Shaping a nanobody against a ferredoxin family protein

The starting design was a 115-residue nanobody, modelled against a ferredoxin family protein with both its binding loops (CDRs) and its framework in contact.

Target sequence: MAKINKKFKLFIDEELCKGCNICVELCNLHVFDISPKINNKGYYIPVPERIEDCNGCQICELSCPELSLILEEIRL

Starting nanobody sequence: EVQLVESGGGLVQAGESLRLSCAASGSIADALLMGWYRQPPGKQREGVAAIKRNGRLMYAESVKGRFAISKANAKNTVYLQMNSLRPEDTAVYYCKVLRNYEGYWGQGTQVTVSS

Co-folded model of the target and the binder:
């Protein structure tokens, strides 16, 4: 039986995110980098640069105090 | 494209309850997220409560135990029951729908809680 690889997508609402970096610090698989780009409100927004390394633990979306980060599993 | 209309806001006294409604112009069954966000006076918009397509509920720490989000897919409507209201809950409340990785917002409804 072949294993099915899971893939994930992250949506980050840049208008809501205030750049606290809790998601960056808590992600054990180091999915995020801090973006060099500043949003319209002056916050540096994390970017899921290594989303392919995500295991779907959901800690990032559950810990976001702004409810600005949503993890979705994509089925192949 | 989704259009959202909030209703149910108003002026209440601390300790009272309000129920907000958000009617969507299309099916919400496929939405990745439906939620409520608020903008208090002089502050930036902040998250209040959300419900994911899979049914998971998420709440801001400041409203846990007092607010309850729910939805009725057949009516394309999401609700926010707000109990034990406090003056710090005063804000414009916005409905959000995330569909096809696009975020849609309503125009907002004012909630004012007096002491």
């Amino acid at each position: 039986m072949a294993k099915i690889n899971k893939k994930f997508k992250l949506f980050i609402d840049e208008e809501l995110c205030k750049g606290c970096n809790i998601c960056v610090e808590l992600c054990n698989l180091h999915v995020f980098d801090i973006s060099p780009k500043i949003n319209n409100k002056g916050y540096y927004i994390p970017v899921p640069e290594r989303i392919e390394d995500c295991n779907g633990c959901q800690i990032c979306e559950l810990s976001c105090p702004e409810l600005s980060l949503i993890l979705e599993e994509i089925r192949l | 494209e989704v259009q959202l209309v909030e209703s149910g806001g108003g002026l209440v006294q601390a300790g009272e309850s309000l129920r907000l409604s958000c009617a969507a112009s299309g099916s919400i069954a496929d939405a990745l997220l439906m939620g409520w966000y608020r903008q208090p006076p002089g502050k930036q918009r902040e998250g209040v409560a959300a419900i994911k397509r899979n049914g998971r509920l998420m709440y801001a720490e400041s409203v846990k135990g007092r607010f309850a989000i729910s939805k009725a897919n057949a009516k394309n409507t999401v609700y926010l029951q707000m109990n034990s209201l406090r003056p710090e809950d005063t804000a414009v409340y916005y409905c959000k729908v995330l569909r096809n990785y696009e975020g849609y917002w309503g125009q907002g409804t004012q909630v004012t809680v007096s002491s």

Residues are numbered sequentially along each chain, not by an antibody scheme. Every structure and outcome here reflects a computed prediction, and none was measured in a laboratory.

The nanobody's framework residues Tyr37, Arg45 and Trp105 gathered around target Leu16. Its CDR1 lay against target Ile70 and Glu72, while CDR2 reached target Gln58, Glu61, Leu71 and Glu72. CDR3 met target Lys9, Phe11, Asp13 and Glu72.

The first design swapped Leu98 to His and Tyr101 to Leu in the binder's CDR3. Leu98 had rested on target Phe11, while Tyr101 lay against target Lys9 and hydrogen-bonded to Glu72. Compared with the start, the variant ranked lower for predicted binding. His98 met target Ile70 instead, Leu101 only grazed Phe11, and binder Met58 picked up target Glu61 and Leu62. Looser coverage of Phe11 and the lost tyrosine contacts may both have mattered, but the swaps could not be judged separately.

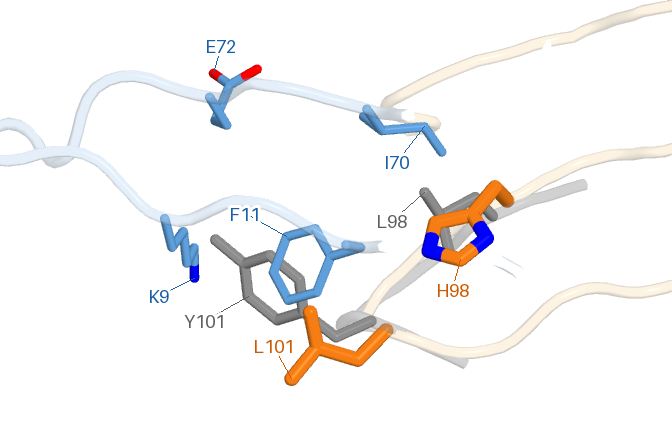
Leu98 to His and Tyr101 to Leu near target Lys9, Phe11, Ile70 and Glu72, with old side chains gray, new ones orange and target residues blue. Throughout, dashed lines are the polar contacts of just the one model drawn; the text follows the consensus of the predictions, so the two can differ.

Next came Ala50 to Phe in the binder's CDR2, where the alanine had just brushed target Leu67. This was predicted to make the nanobody bind far worse than the start. No reliable bound arrangement emerged, perhaps because the space had no room for an aromatic ring.

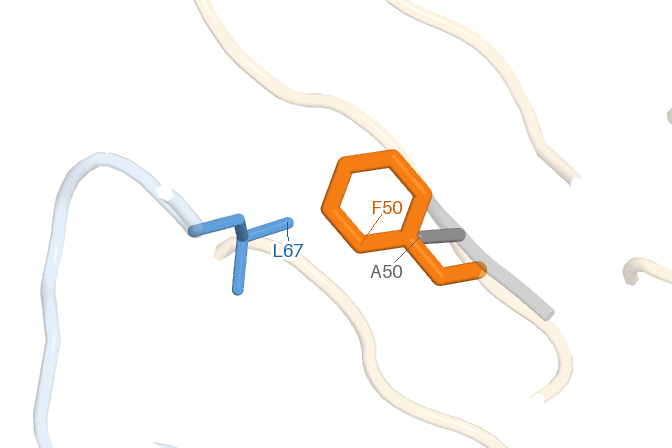
Ala50 to Phe beside target Leu67.

Another design swapped binder Tyr101 to Asp alone, replacing the ring that touched target Lys9 and Glu72. With this swap, the nanobody was expected to bind more strongly, and it became the best design so far. Asp101 formed a salt bridge, a pairing of opposite charges, with Lys9 and also touched target Phe11. That attraction apparently outweighed having the negative Glu72 close by.

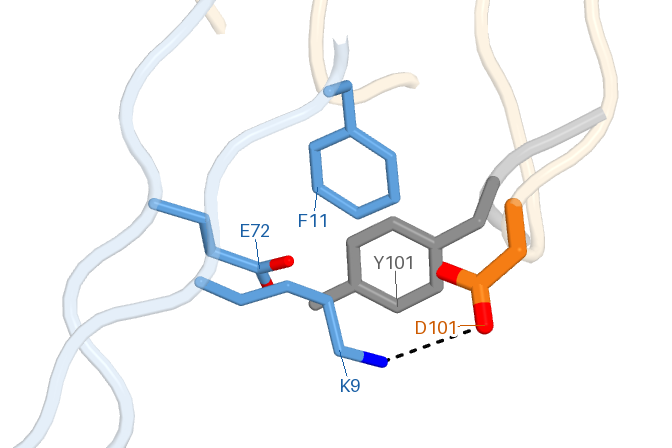
Tyr101 to Asp among target Lys9, Phe11 and Glu72.

On that background, binder Met34 to Ala in CDR1 was paired with Arg53 to Ser in CDR2. Met34 had no persistent target contact, whereas Arg53 formed a salt bridge with target Glu72. Against the best design so far, the pair ranked higher for predicted binding, and both swaps were kept. Neither new residue touched the target consistently, so the contacts did not explain the gain, and neither swap could claim it alone.

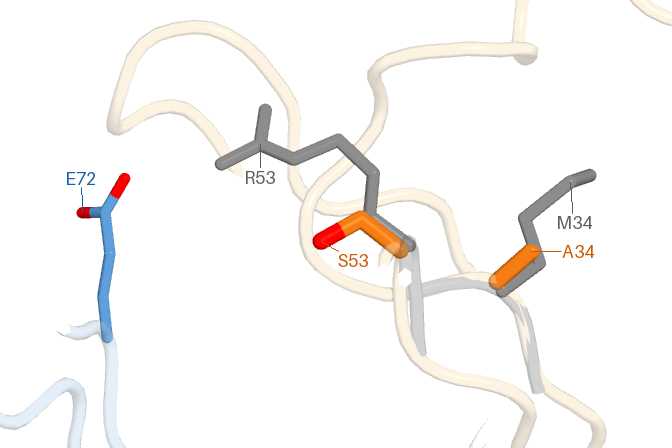
Arg53 to Ser and Met34 to Ala, shown with target Glu72.

The next design swapped Lys52 to Phe and Arg56 to Phe in the binder's CDR2. Lys52 had lain against target Glu61, formed a salt bridge with it and hydrogen-bonded to the backbone of Leu71. Arg56 had hydrogen-bonded to target Gln58 and leaned on Leu62. Together the swaps were predicted to make binding far worse than in the best design so far. The complex had no dependable pose, plausibly because bulky, uncharged rings could not replace those polar interactions.

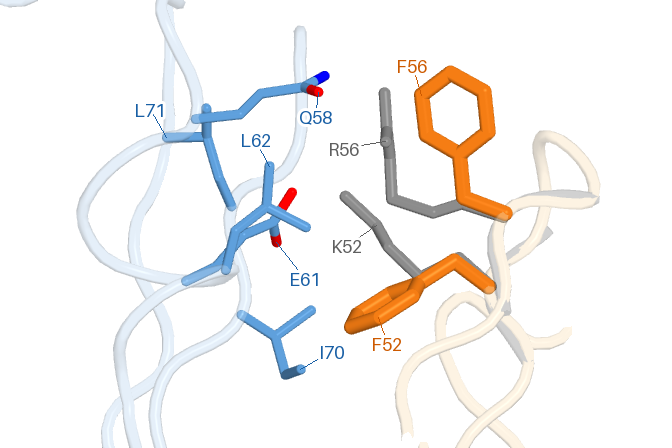
Lys52 to Phe and Arg56 to Phe, overlaid on the earlier design's pose, near target Gln58, Glu61, Leu62, Ile70 and Leu71.

The same binder positions were then changed by Lys52 to Asp and Arg56 to Leu, again replacing the partners of target Glu61, Leu71, Gln58 and Leu62. So edited, the nanobody was expected to bind less strongly than the best design so far. Asp52 hydrogen-bonded to Gln58 but pressed its negative charge against Glu61. Leu56 rested on Leu62, and binder Met58 shifted from Leu62 to Glu61. Charge repulsion was a likely cause, though this design alone could not establish that.

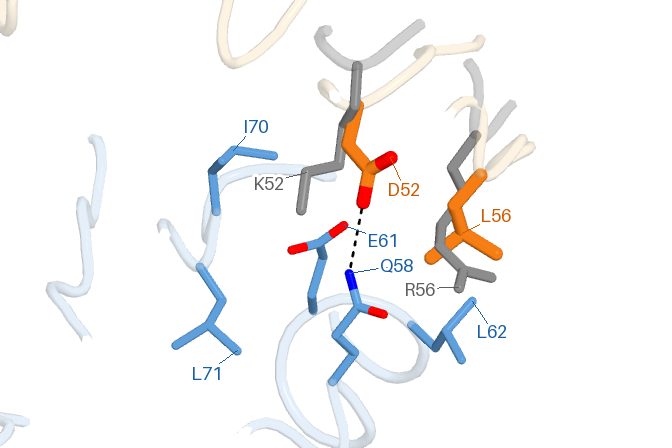
Lys52 to Asp and Arg56 to Leu near target Gln58, Glu61, Leu62, Ile70 and Leu71.

In the binder's CDR3, Lys96 to Ala replaced the salt-bridge partner of target Asp13. The variant ranked far below the best design so far for predicted binding. It could not be placed on the target with confidence, suggesting that this charge pair helped anchor the complex.

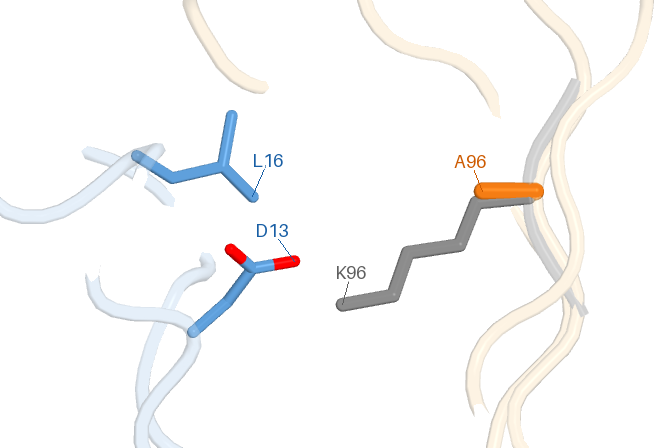
Lys96 to Ala, overlaid on the earlier design's pose, near target Asp13 and Leu16.

Binder Leu33 to Phe enlarged a CDR1 side chain that sat against target Ile70. The swap was predicted to make binding worse and was set aside. Phe33 still met Ile70, so the contacts offered no clear explanation, although a rigid ring may have fitted less comfortably.

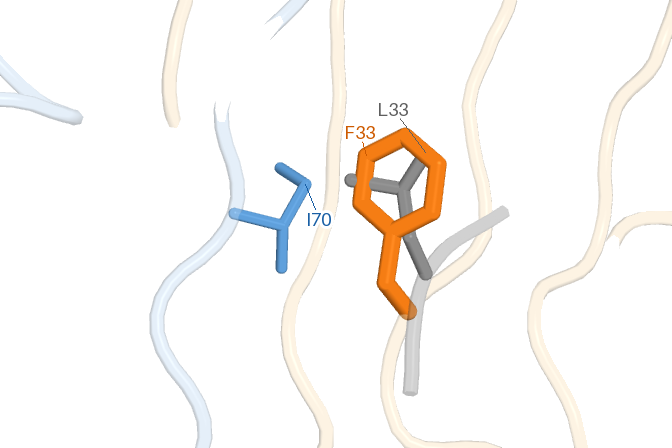
Leu33 to Phe against target Ile70.

Binder Arg56 to His changed the CDR2 residue that touched target Gln58 and Leu62. With histidine there, the nanobody was expected to bind about as strongly, and the best design so far stayed in place. His56 held no lasting target contact, implying that the arginine's interactions brought little net benefit.

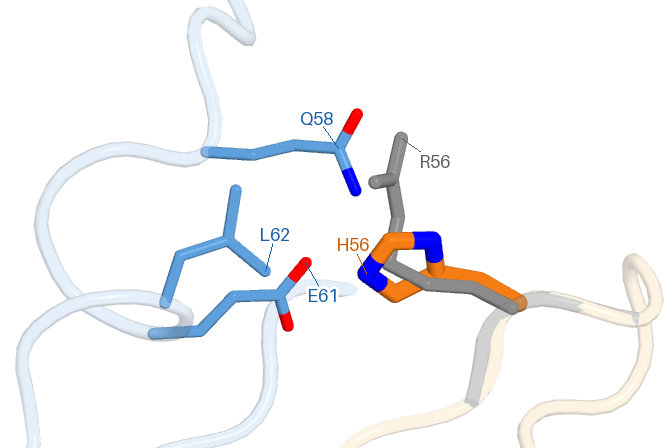
Arg56 to His near target Gln58, Glu61 and Leu62.

Binder Arg56 to Leu was then tried alone, at the same spot beside target Gln58 and Leu62. It ranked higher for predicted binding and became the best design so far. Leu56 gave up the hydrogen bond but stayed against Leu62, where a compact hydrophobic side chain was probably the better match. This also pointed to Asp52 as the liability in the earlier pair.

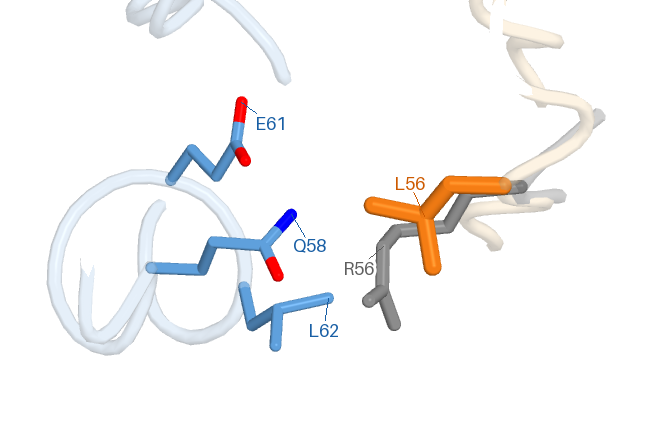
Arg56 to Leu near target Gln58, Glu61 and Leu62.

The following design combined binder Asn54 to Ser in CDR2 with Glu102 to Arg in CDR3. Asn54 had only skimmed target Gln58, and Glu102 had no regular partner. The pair was predicted to bind much like the best design so far and was not adopted. Neither new residue engaged the target steadily, and binder Gln44 lost touch with target Lys18 at no apparent cost.

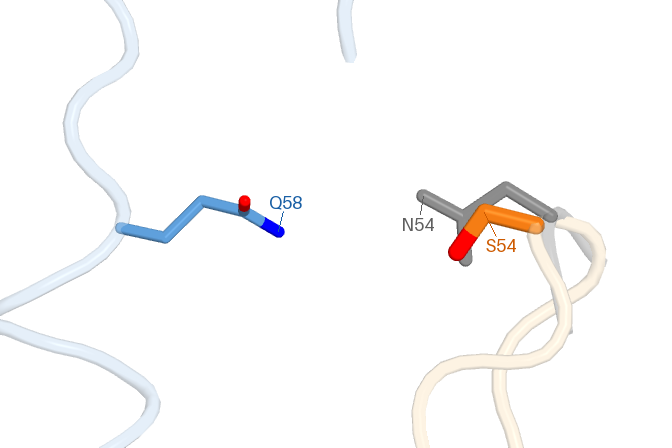
Asn54 to Ser, from the design also carrying Glu102 to Arg, near target Gln58.

Binder Lys52 to Gly removed the CDR2 side chain that lay against target Glu61 and Ile70, paired with Glu61's charge and bonded to the Leu71 backbone. Without it, the nanobody was expected to bind far less strongly than the best design so far. Gly52 scarcely reached Ile70. Binder Leu56 gained contact with target Gln58 and Glu61, and binder Met58 with Ile70, but this evidently could not replace the lysine's reach and charge.

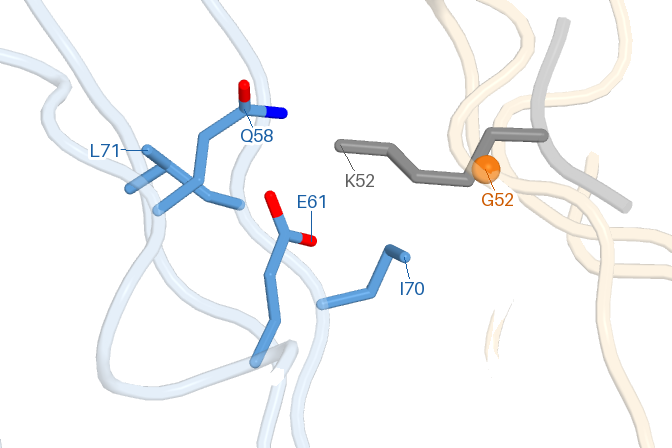
Lys52 to Gly near target Gln58, Glu61, Ile70 and Leu71.

Binder Lys96 to Gly revisited the CDR3 residue paired with target Asp13. Set against the best design so far, it ranked far lower for predicted binding. As with alanine, no trustworthy pose was found, strengthening the inference that Asp13 needed its positive partner.

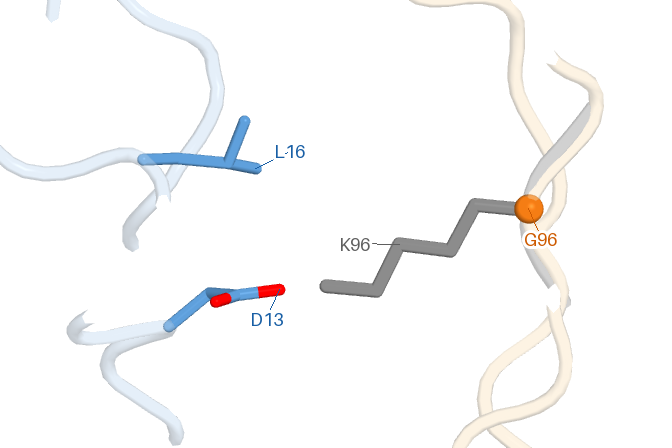
Lys96 to Gly, overlaid on the earlier design's pose, near target Asp13 and Leu16.

Binder Leu98 to Val shortened a CDR3 side chain that now spanned target Phe11 and Ile70. This was predicted to make binding worse, so the leucine stayed. Val98 retained Phe11 but lost Ile70, whereas the earlier histidine had touched Ile70 without Phe11. Leucine seemed to have the length and shape to cover both.

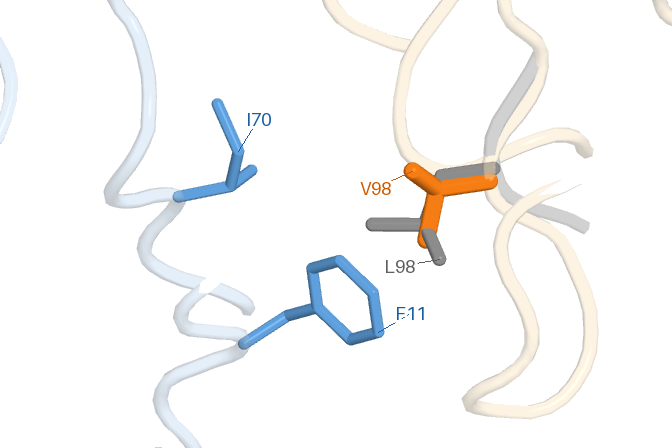
Leu98 to Val beside target Phe11 and Ile70.

In the binder's CDR2, Asn54 to Ser was next paired with Leu57 to Ile. The asparagine had lightly touched target Gln58, and the leucine had no stable contact. With both swaps, the nanobody was expected to bind about as strongly as the best design so far, which was retained. Neither replacement held on to the target, and binder Gln44 again left target Lys18. Both positions appeared peripheral.

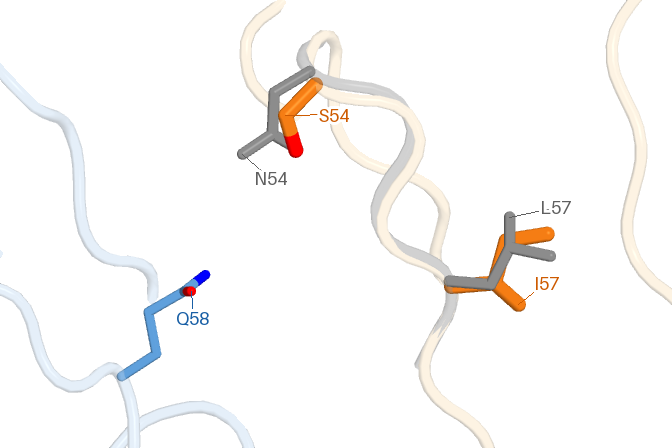
Asn54 to Ser and Leu57 to Ile, shown with target Gln58.

Binder Leu32 to Lys put a charge in CDR1, where the leucine had nestled against target Phe11, Ile70 and Glu72. The variant ranked below the best design so far for predicted binding. Lys32 still touched Phe11 and Glu72 and formed a salt bridge with the latter, but it lost Ile70. The hydrophobic fit was probably worth more than the new charge pair.

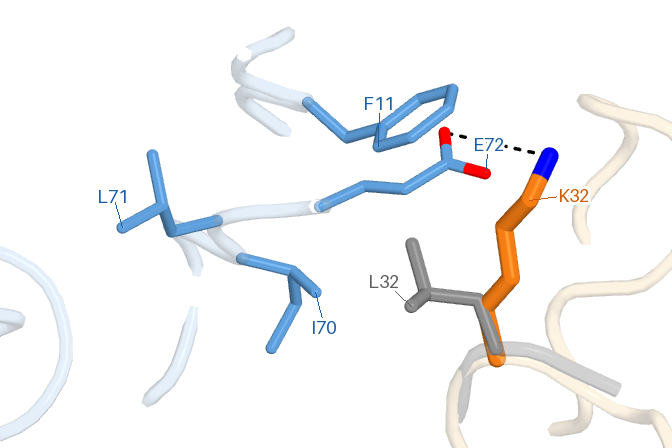
Leu32 to Lys among target Phe11, Ile70, Leu71 and Glu72.

Binder Glu102 to Arg, on its own, reversed the charge of a CDR3 residue with no consistent target contact. It was predicted to leave binding essentially unchanged and was not kept. Arg102 found no partner either, presumably lying too far away for its charge to matter.

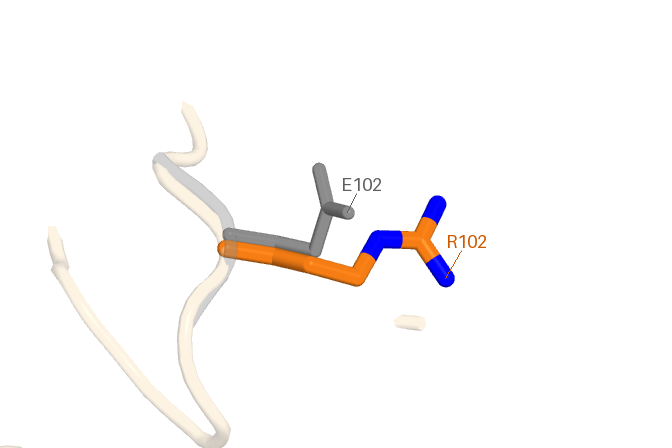
Glu102 to Arg, with no target residue close enough to be drawn.

Binder Asn54 to Ser was also tested singly, at the CDR2 position that grazed target Gln58. So changed, the nanobody was expected to bind about as strongly as the best design so far, and the swap was left out. Ser54 made no sustained contact, suggesting that the faint touch had contributed little.

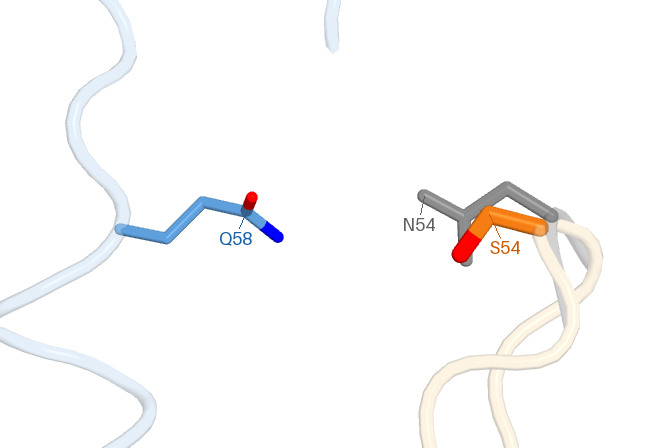
Asn54 to Ser near target Gln58.

The best design overall carried Met34 to Ala, Arg53 to Ser, Arg56 to Leu and Tyr101 to Asp. It ranked far above the start for predicted binding, and its interface was modelled with confidence.

Final nanobody sequence: EVQLVESGGGLVQAGESLRLSCAASGSIADALLAGWYRQPPGKQREGVAAIKSNGLLMYAESVKGRFAISKANAKNTVYLQMNSLRPEDTAVYYCKVLRNDEGYWGQGTQVTVSS

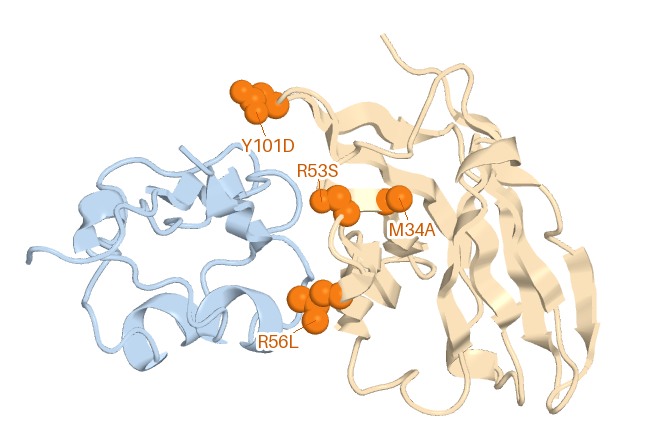
The whole final complex, with the target pale blue, the binder pale orange and side chains that differ from the start as orange spheres.

For this target, the predictions favored charges placed opposite particular partners: binder Lys96 facing target Asp13, binder Lys52 facing target Glu61 and the Leu71 backbone, and binder Asp101 facing target Lys9. They also favored leucines at binder positions 32, 33 and 98 over the target's Phe11 and Ile70 patch, and at 56 against target Leu62. The framework's Tyr37, Arg45 and Trp105 remained around target Leu16, though no swap tested them. Binder positions 54, 57 and 102 tolerated the changes tried.

The predictions argued against losing either lysine, placing a negative charge beside target Glu61, putting phenylalanine at binder position 33 or 50, and shortening binder Leu98. A salt bridge to target Glu72 appeared dispensable, and not worth giving up hydrophobic contact with Ile70.